Designing a minibinder against a DRTGG domain-containing protein

The target is a DRTGG domain-containing protein from the PVC group.

Target sequence: MNLNHLLESARSETLWSTPDLGRAEVRHVIASDLMSDVLMVDIDHPLLLTSLVSDQALRTAHVVGAAGVLIANGKTPPDDMLDLARELGIPLARTPLSKFDAAVALGKALGK

Starting binder: QKFYFSKEEFDYYFDVLFKNLAKSKSEKTKKRIVDRLVRLITQFFPDKYEGTDEFFKKIYKVIN

Co-folded model of the target and the binder:
């Protein structure tokens, strides 16, 4: 499924992306606030769903080669997190949904 | 300024990845972990620390 379509399923607002990055194929989501678990996920190019609004989430996403980061609970990332997303080339979005509700919506969209 | 891990954060992430590289039985999982280690190291040590070679040597010994 294309990243933009997947994000729409979770009522997402894109904060930074590009047309090419938004068309990337995404098959998997990792929902976690524990970045050591994210580091070890046995999945290529996941969408990272998290409630963290920190540079740590983006640095971890970069290390694992995530297709993007979706911030749950309607949180607003600070400007320096947006700047880092742009520098690392990682799409960043937010959703008003809780992490659980967003995970259910994303899972349904992916046929899981 | 480049956005780097702190030393504590780097040491933690390196330890997690390296321990699991040593335990891995799958070539696909090994490659994935190595790719992540490379990205971690290059993000923290872009070109200014002599210690980068030591990290790559440690990785090579485990996968050999």
């Amino acid at each position: 499924m294309n990243l933009n379509h997947l994000l729409e399923s979770a009522r997402s607002e894109t904060l930074w992306s590009t047309p090419d990055l938004g068309r990337a194929e995404v098959r998997h989501v990792i929902a976690s606030d524990l970045m050591s678990d994210v580091l070890m996920v046995d999945i290529d190019h996941p969408l990272l769903l998290t409630s963290l609004v920190s540079d740590q989430a983006l640095r971890t996403a970069h290390v694992v080669g995530a297709a993007g980061v979706l911030i749950a609970n309607g949180k607003t990332p600070p400007d320096d997190m947006l700047d880092l997303a742009r520098e690392l080339g990682i799409p960043l979005a937010r959703t008003p949904l809780s992490k659980f509700d967003a995970a259910v919506a994303l899972g349904k969209a992916l046929g899981k | 300024q480049k956005f780097y891990f702190s030393k504590e954060e780097f040491d933690y992430y390196f330890d997690v990845l390296f321990k699991n590289l040593a335990k891995s039985k799958s070539e696909k999982t090994k490659k994935r972990i190595v790719d992540r280690l490379v990205r971690l190291i290059t993000q923290f040590f872009p070109d200014k620390y002599e210690g980068t070679d030591e990290f790559f040597k440690k990785i090579y010994k485990v996968i050999n």

Nothing here was measured in a lab: all structures and effects on binding are computed predictions.

1. The first design makes the substitution I33Q in the binder's second helix, where isoleucine rests against target M40. Predicted affinity decreases, so the start remains the running best. Glutamine hydrogen-bonds to target D42 but leaves M40, suggesting that a polar bond is poor compensation for nonpolar packing here.

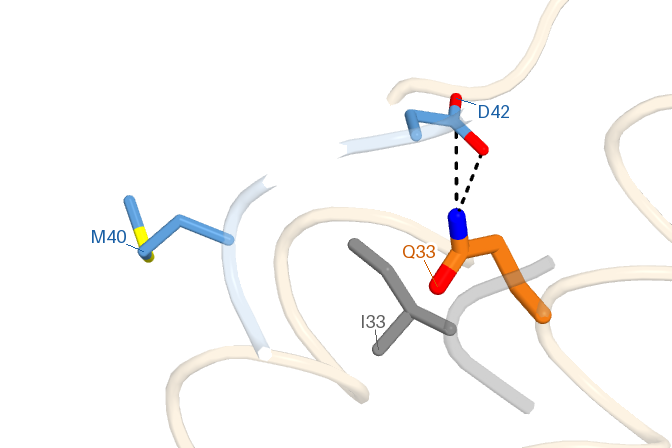
I33Q beside target M40 and D42, with the old side chain gray, the new one orange and target residues blue. Dashes in these pictures mark polar contacts in a single prediction; the text follows the consensus of the predictions, so the two can differ.

2. V16A shortens a first-helix residue touching target M40, while R32Q neutralizes a second-helix arginine that forms salt bridges with target D42 and D44. The modelled interaction gets weaker. The binder cannot be placed reliably, so lost packing and lost charge pairing are both only plausible explanations.

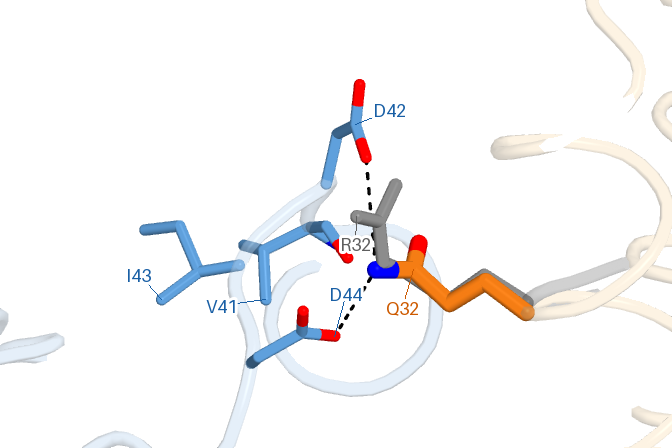
R32Q with target V41, D42, I43 and D44.

3. F5Y changes a residue in the binder's opening loop that lies against target R59 and V63. With it, Y13H replaces a first-helix tyrosine that touches target L39 and hydrogen-bonds to Q56 and T60. The pair lowers predicted affinity. Y5 bonds to the backbone of target R59, while H13 keeps only the L39 contact. Histidine is probably too short for tyrosine's bonds, though either substitution could be responsible.

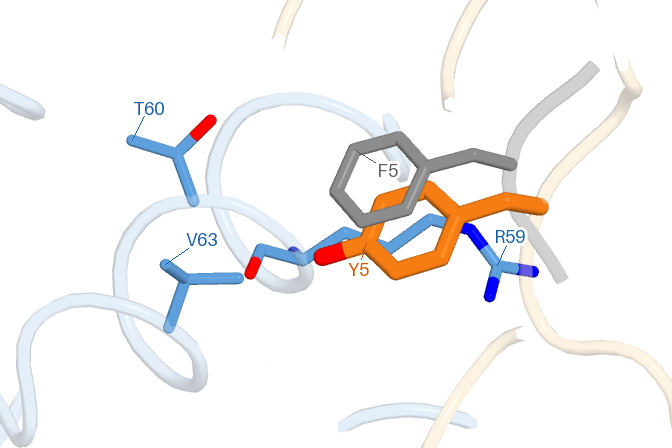
F5Y with target R59, T60 and V63.

4. Y4G removes the side chain of a loop residue whose backbone bonds to target R59. R36Y replaces a second-helix arginine that hydrogen-bonds to the target backbone at L39, V41 and I43. Predicted affinity falls. G4 retains its backbone bond, whereas Y36 stays against target V63 and V64 without arginine's bonds. That loss is the likelier cause, since a hydroxyl cannot serve several backbone carbonyls as arginine can.

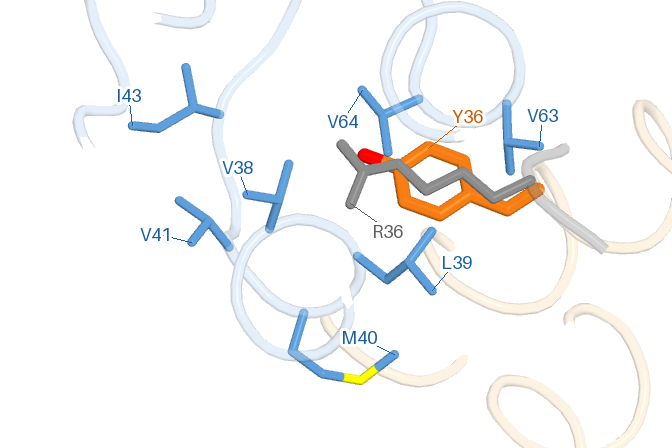
R36Y with target L39, V41, I43, V63 and V64.

5. I33Y puts a ring at the position touching target M40, and R39S shortens a second-helix arginine bonded to the backbone of target H62 and V63. The result is a weaker modelled interaction. Y33 hydrogen-bonds to target D42 and the M40 backbone, while S39 merely touches V63. As with I33Q, trading packing for polar bonds may hurt, but so may losing the arginine.

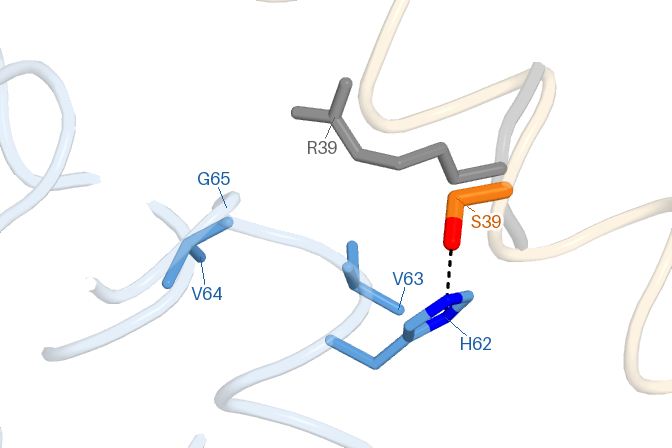
R39S with target H62, V63, V64 and G65.

6. F3L alters a loop residue lying against target L84 and E87, and R36I replaces the arginine bonded to the backbone of target L39, V41 and I43. Predicted affinity decreases, leaving the start as the running best. No dependable binding arrangement emerges. Isoleucine's side chain cannot hydrogen-bond, which fits a need for R36, although F3L may contribute.

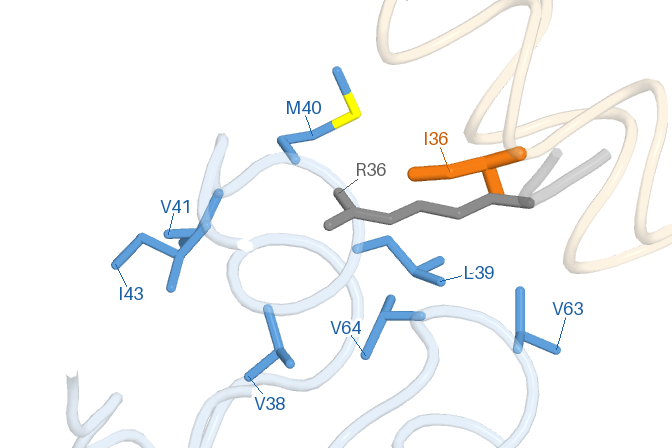
R36I with target L39, V41, I43, V63 and V64.

7. E9I and V16I both fall in the first helix, where E9 grazes target Q56 and R59, and V16 contacts target M40. The modelled interaction gets stronger, and this becomes the running best. I16 reaches both L39 and M40, binder Y13 settles against target T60, and I9 only brushes Q56. Fuller coverage of the nonpolar patch is a likely reason, but neither substitution is tested alone.

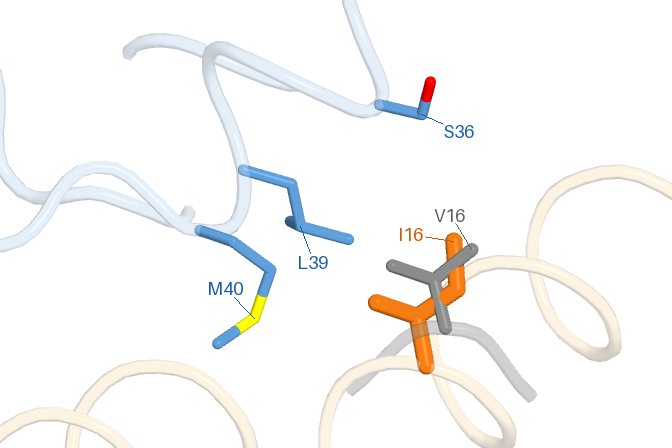
V16I with target S36, L39 and M40.

8. Y13H replaces the tyrosine bonded to target Q56 and T60, while L17K puts a charge where a first-helix leucine meets target L39 and M40. Predicted affinity drops sharply. The binder shifts, H13 has no lasting contact, and K17 forms a salt bridge with target D37. That bridge apparently cannot make up for the lost tyrosine bonds and packing around L39.

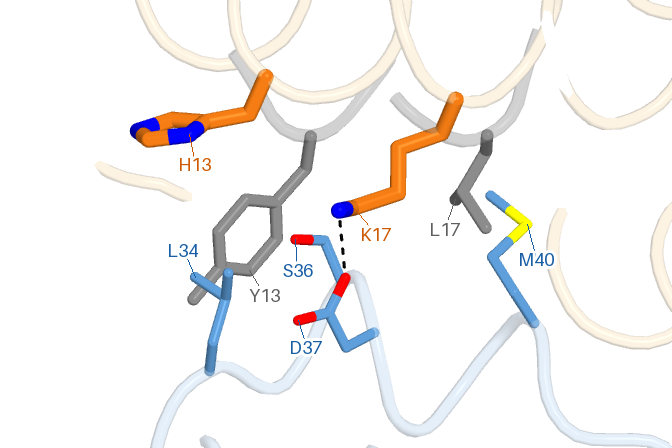
Y13H and L17K with target L34, S36, D37 and M40, the old binder overlaid on the new pose.

9. K2H and F3Q change the opening loop. In the running best, K2 has no stable partner, while F3 touches target D55 and D80 and bonds through its backbone to R59. Predicted affinity is essentially unchanged, and neither substitution is kept. H2 picks up target D80 and Q3 preserves the backbone bond, suggesting that these side chains matter little.

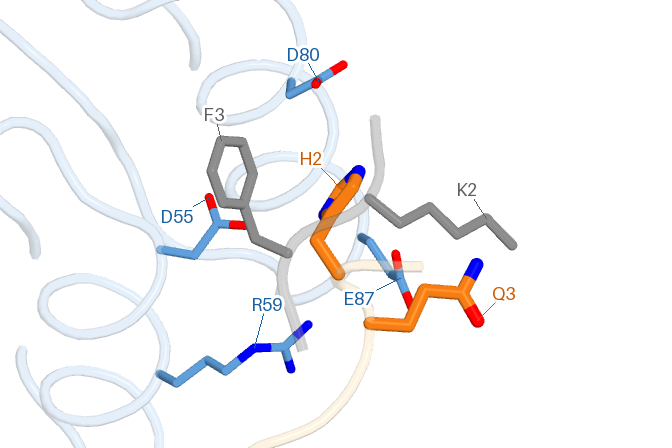
K2H and F3Q with target D55, R59, D80 and E87.

10. Y13W enlarges the ring that sits against target L39 and T60 and hydrogen-bonds to Q56 and T60. The modelled interaction weakens. Tryptophan touches the same residues without the hydrogen bonds, and binder Y12 loses contact with target S36. The site seems to favor tyrosine's well-placed hydroxyl over extra aromatic surface.

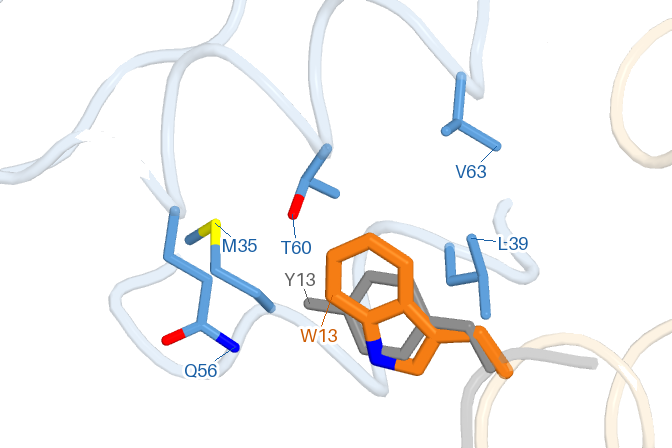
Y13W with target M35, L39, Q56, T60 and V63.

11. L17I swaps the leucine against target L39 and M40 for its isomer. A large decrease in predicted affinity follows. I17 only skims the target, and binder Y12, Y13 and I16 all lose some packing. Isoleucine is similarly hydrophobic but branches closer to the backbone, so leucine's shape probably helps seat the whole first helix.

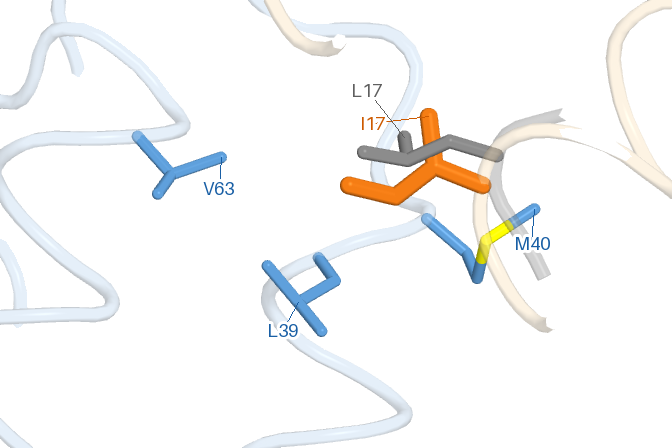
L17I with target L39, M40 and V63.

12. Y4G removes a loop side chain at a position that now only grazes target R59. F44H changes a residue just past the second helix with no consistent target contact. Predicted affinity increases, and both substitutions enter the running best. G4 still grazes R59 and H44 finds no steady partner, so the contacts do not explain the gain.

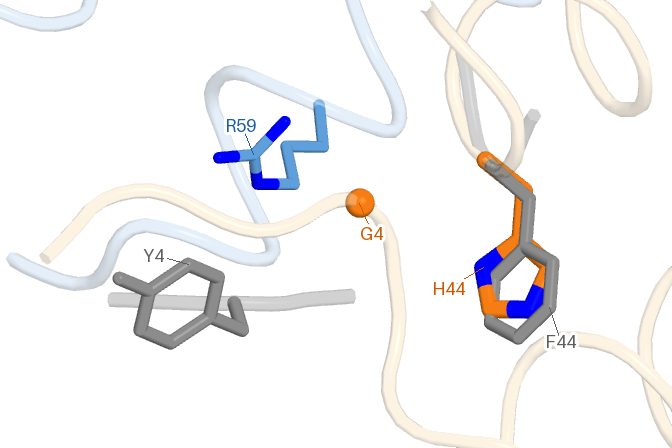
Y4G and F44H with target R59, the old binder overlaid on the new pose.

13. T29R and L40Y enlarge two second-helix residues: T29 lightly touches target D42, and L40 rests on target V63. The modelled interaction gets much weaker. There is no trustworthy arrangement to inspect. Tyrosine may crowd the surface around V63, but the arginine could also be at fault.

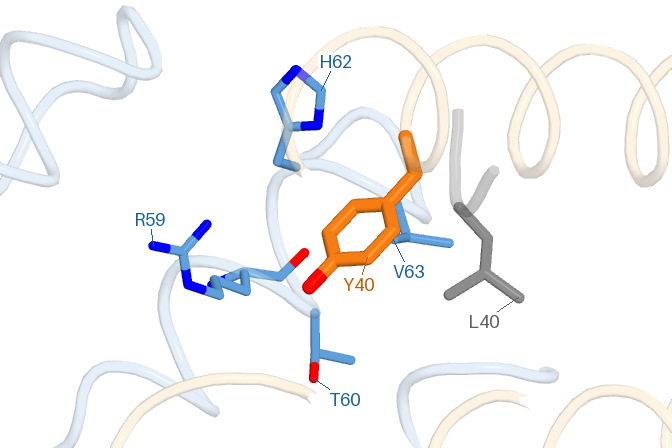
L40Y with target R59, T60, H62 and V63, the variant overlaid on the earlier design's pose.

14. Y13Q replaces the tyrosine bonded to target Q56 and T60, and L17W enlarges the leucine against target L39 and M40. Predicted affinity falls steeply. Q13 touches only L39, W17 exchanges M40 for target V63, and binder I9, Y12 and I16 lose contacts. Again, the first helix appears to depend on the particular shapes of tyrosine and leucine.

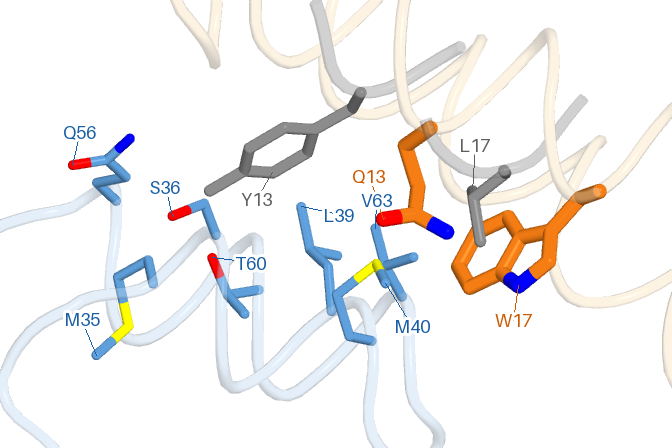
Y13Q and L17W with target L39, M40, Q56, T60 and V63.

15. T29S removes a methyl group from the residue brushing target D42. The modelled interaction strengthens, making this the running best. S29 still hardly meets D42, but elsewhere binder H44 takes over from Q43 in bonding to target R59, and binder F5 gains contact with target Q56. A subtle reseating may be responsible, though nothing local explains it.

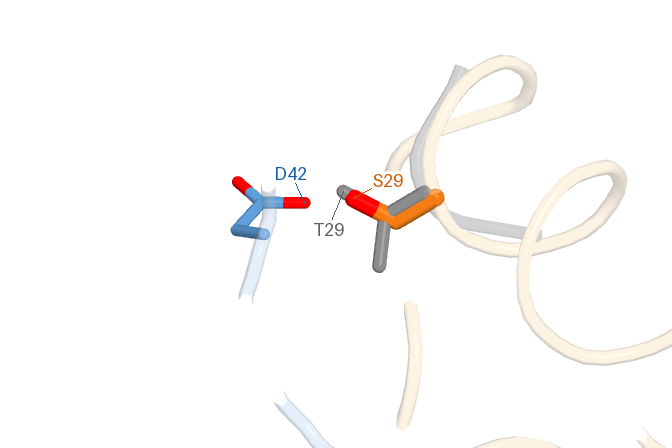
T29S with target D42.

16. K28A and Q43L change the second helix, where K28 has no regular target partner and Q43 leans on target H62. Predicted affinity decreases, and the running best stands. L43 touches target R59 and H62, while binder H44 loses its hydrogen bonds to both. Leucine may displace its neighbor, although an effect of K28A cannot be excluded.

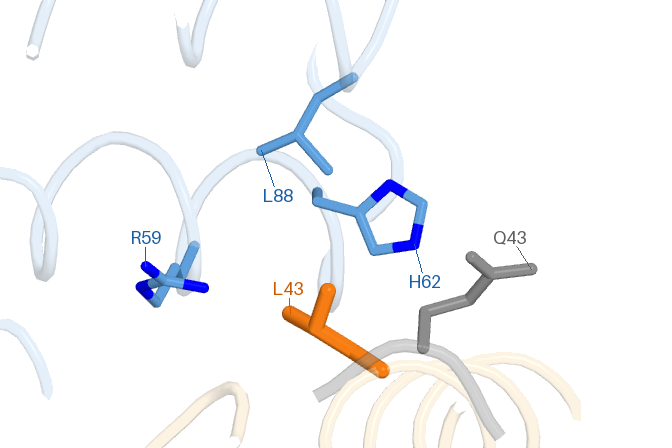
Q43L with target R59, H62 and L88.

The best overall is design 15, which carries Y4G, E9I, V16I, T29S and F44H. Its predicted affinity is far higher than that of the start, and its interface is modelled with confidence.

Final binder: QKFGFSKEIFDYYFDILFKNLAKSKSEKSKKRIVDRLVRLITQHFPDKYEGTDEFFKKIYKVIN

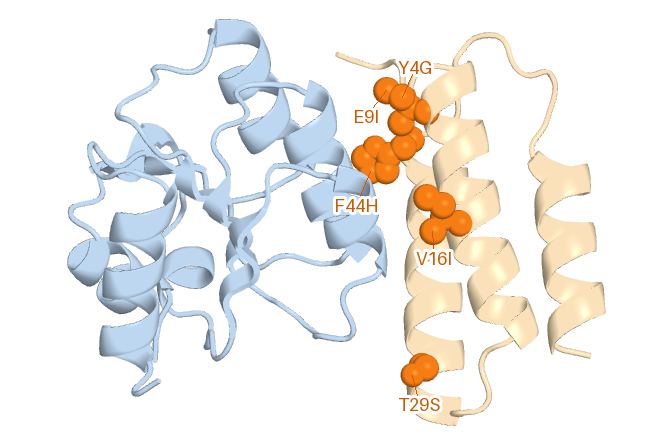
The final complex, with the target pale blue, the binder pale orange and side chains that differ from the start as orange spheres.

The predictions favor a binder that covers target L39 and M40 with closely fitting aliphatic side chains: leucine specifically at 17, isoleucine at 33 and probably isoleucine at 16. Beside them, they favor tyrosine at binder position 13, combining packing with hydrogen bonds to target Q56 and T60.

Along the second helix, the favored design keeps R32 for target D42 and D44, R36 and R39 for the target's backbone, and L40 against target V63, though the evidence for each comes from paired substitutions. Serine is preferred to threonine at binder position 29, and binder H44 ends up bonded to target R59 and H62. The side chains at binder positions 2 to 4 look more forgiving. The predictions argue against trading nonpolar packing for new polar contacts, replacing the interface arginines, or changing side-chain shape at positions 13 and 17, even when the chemistry looks similar.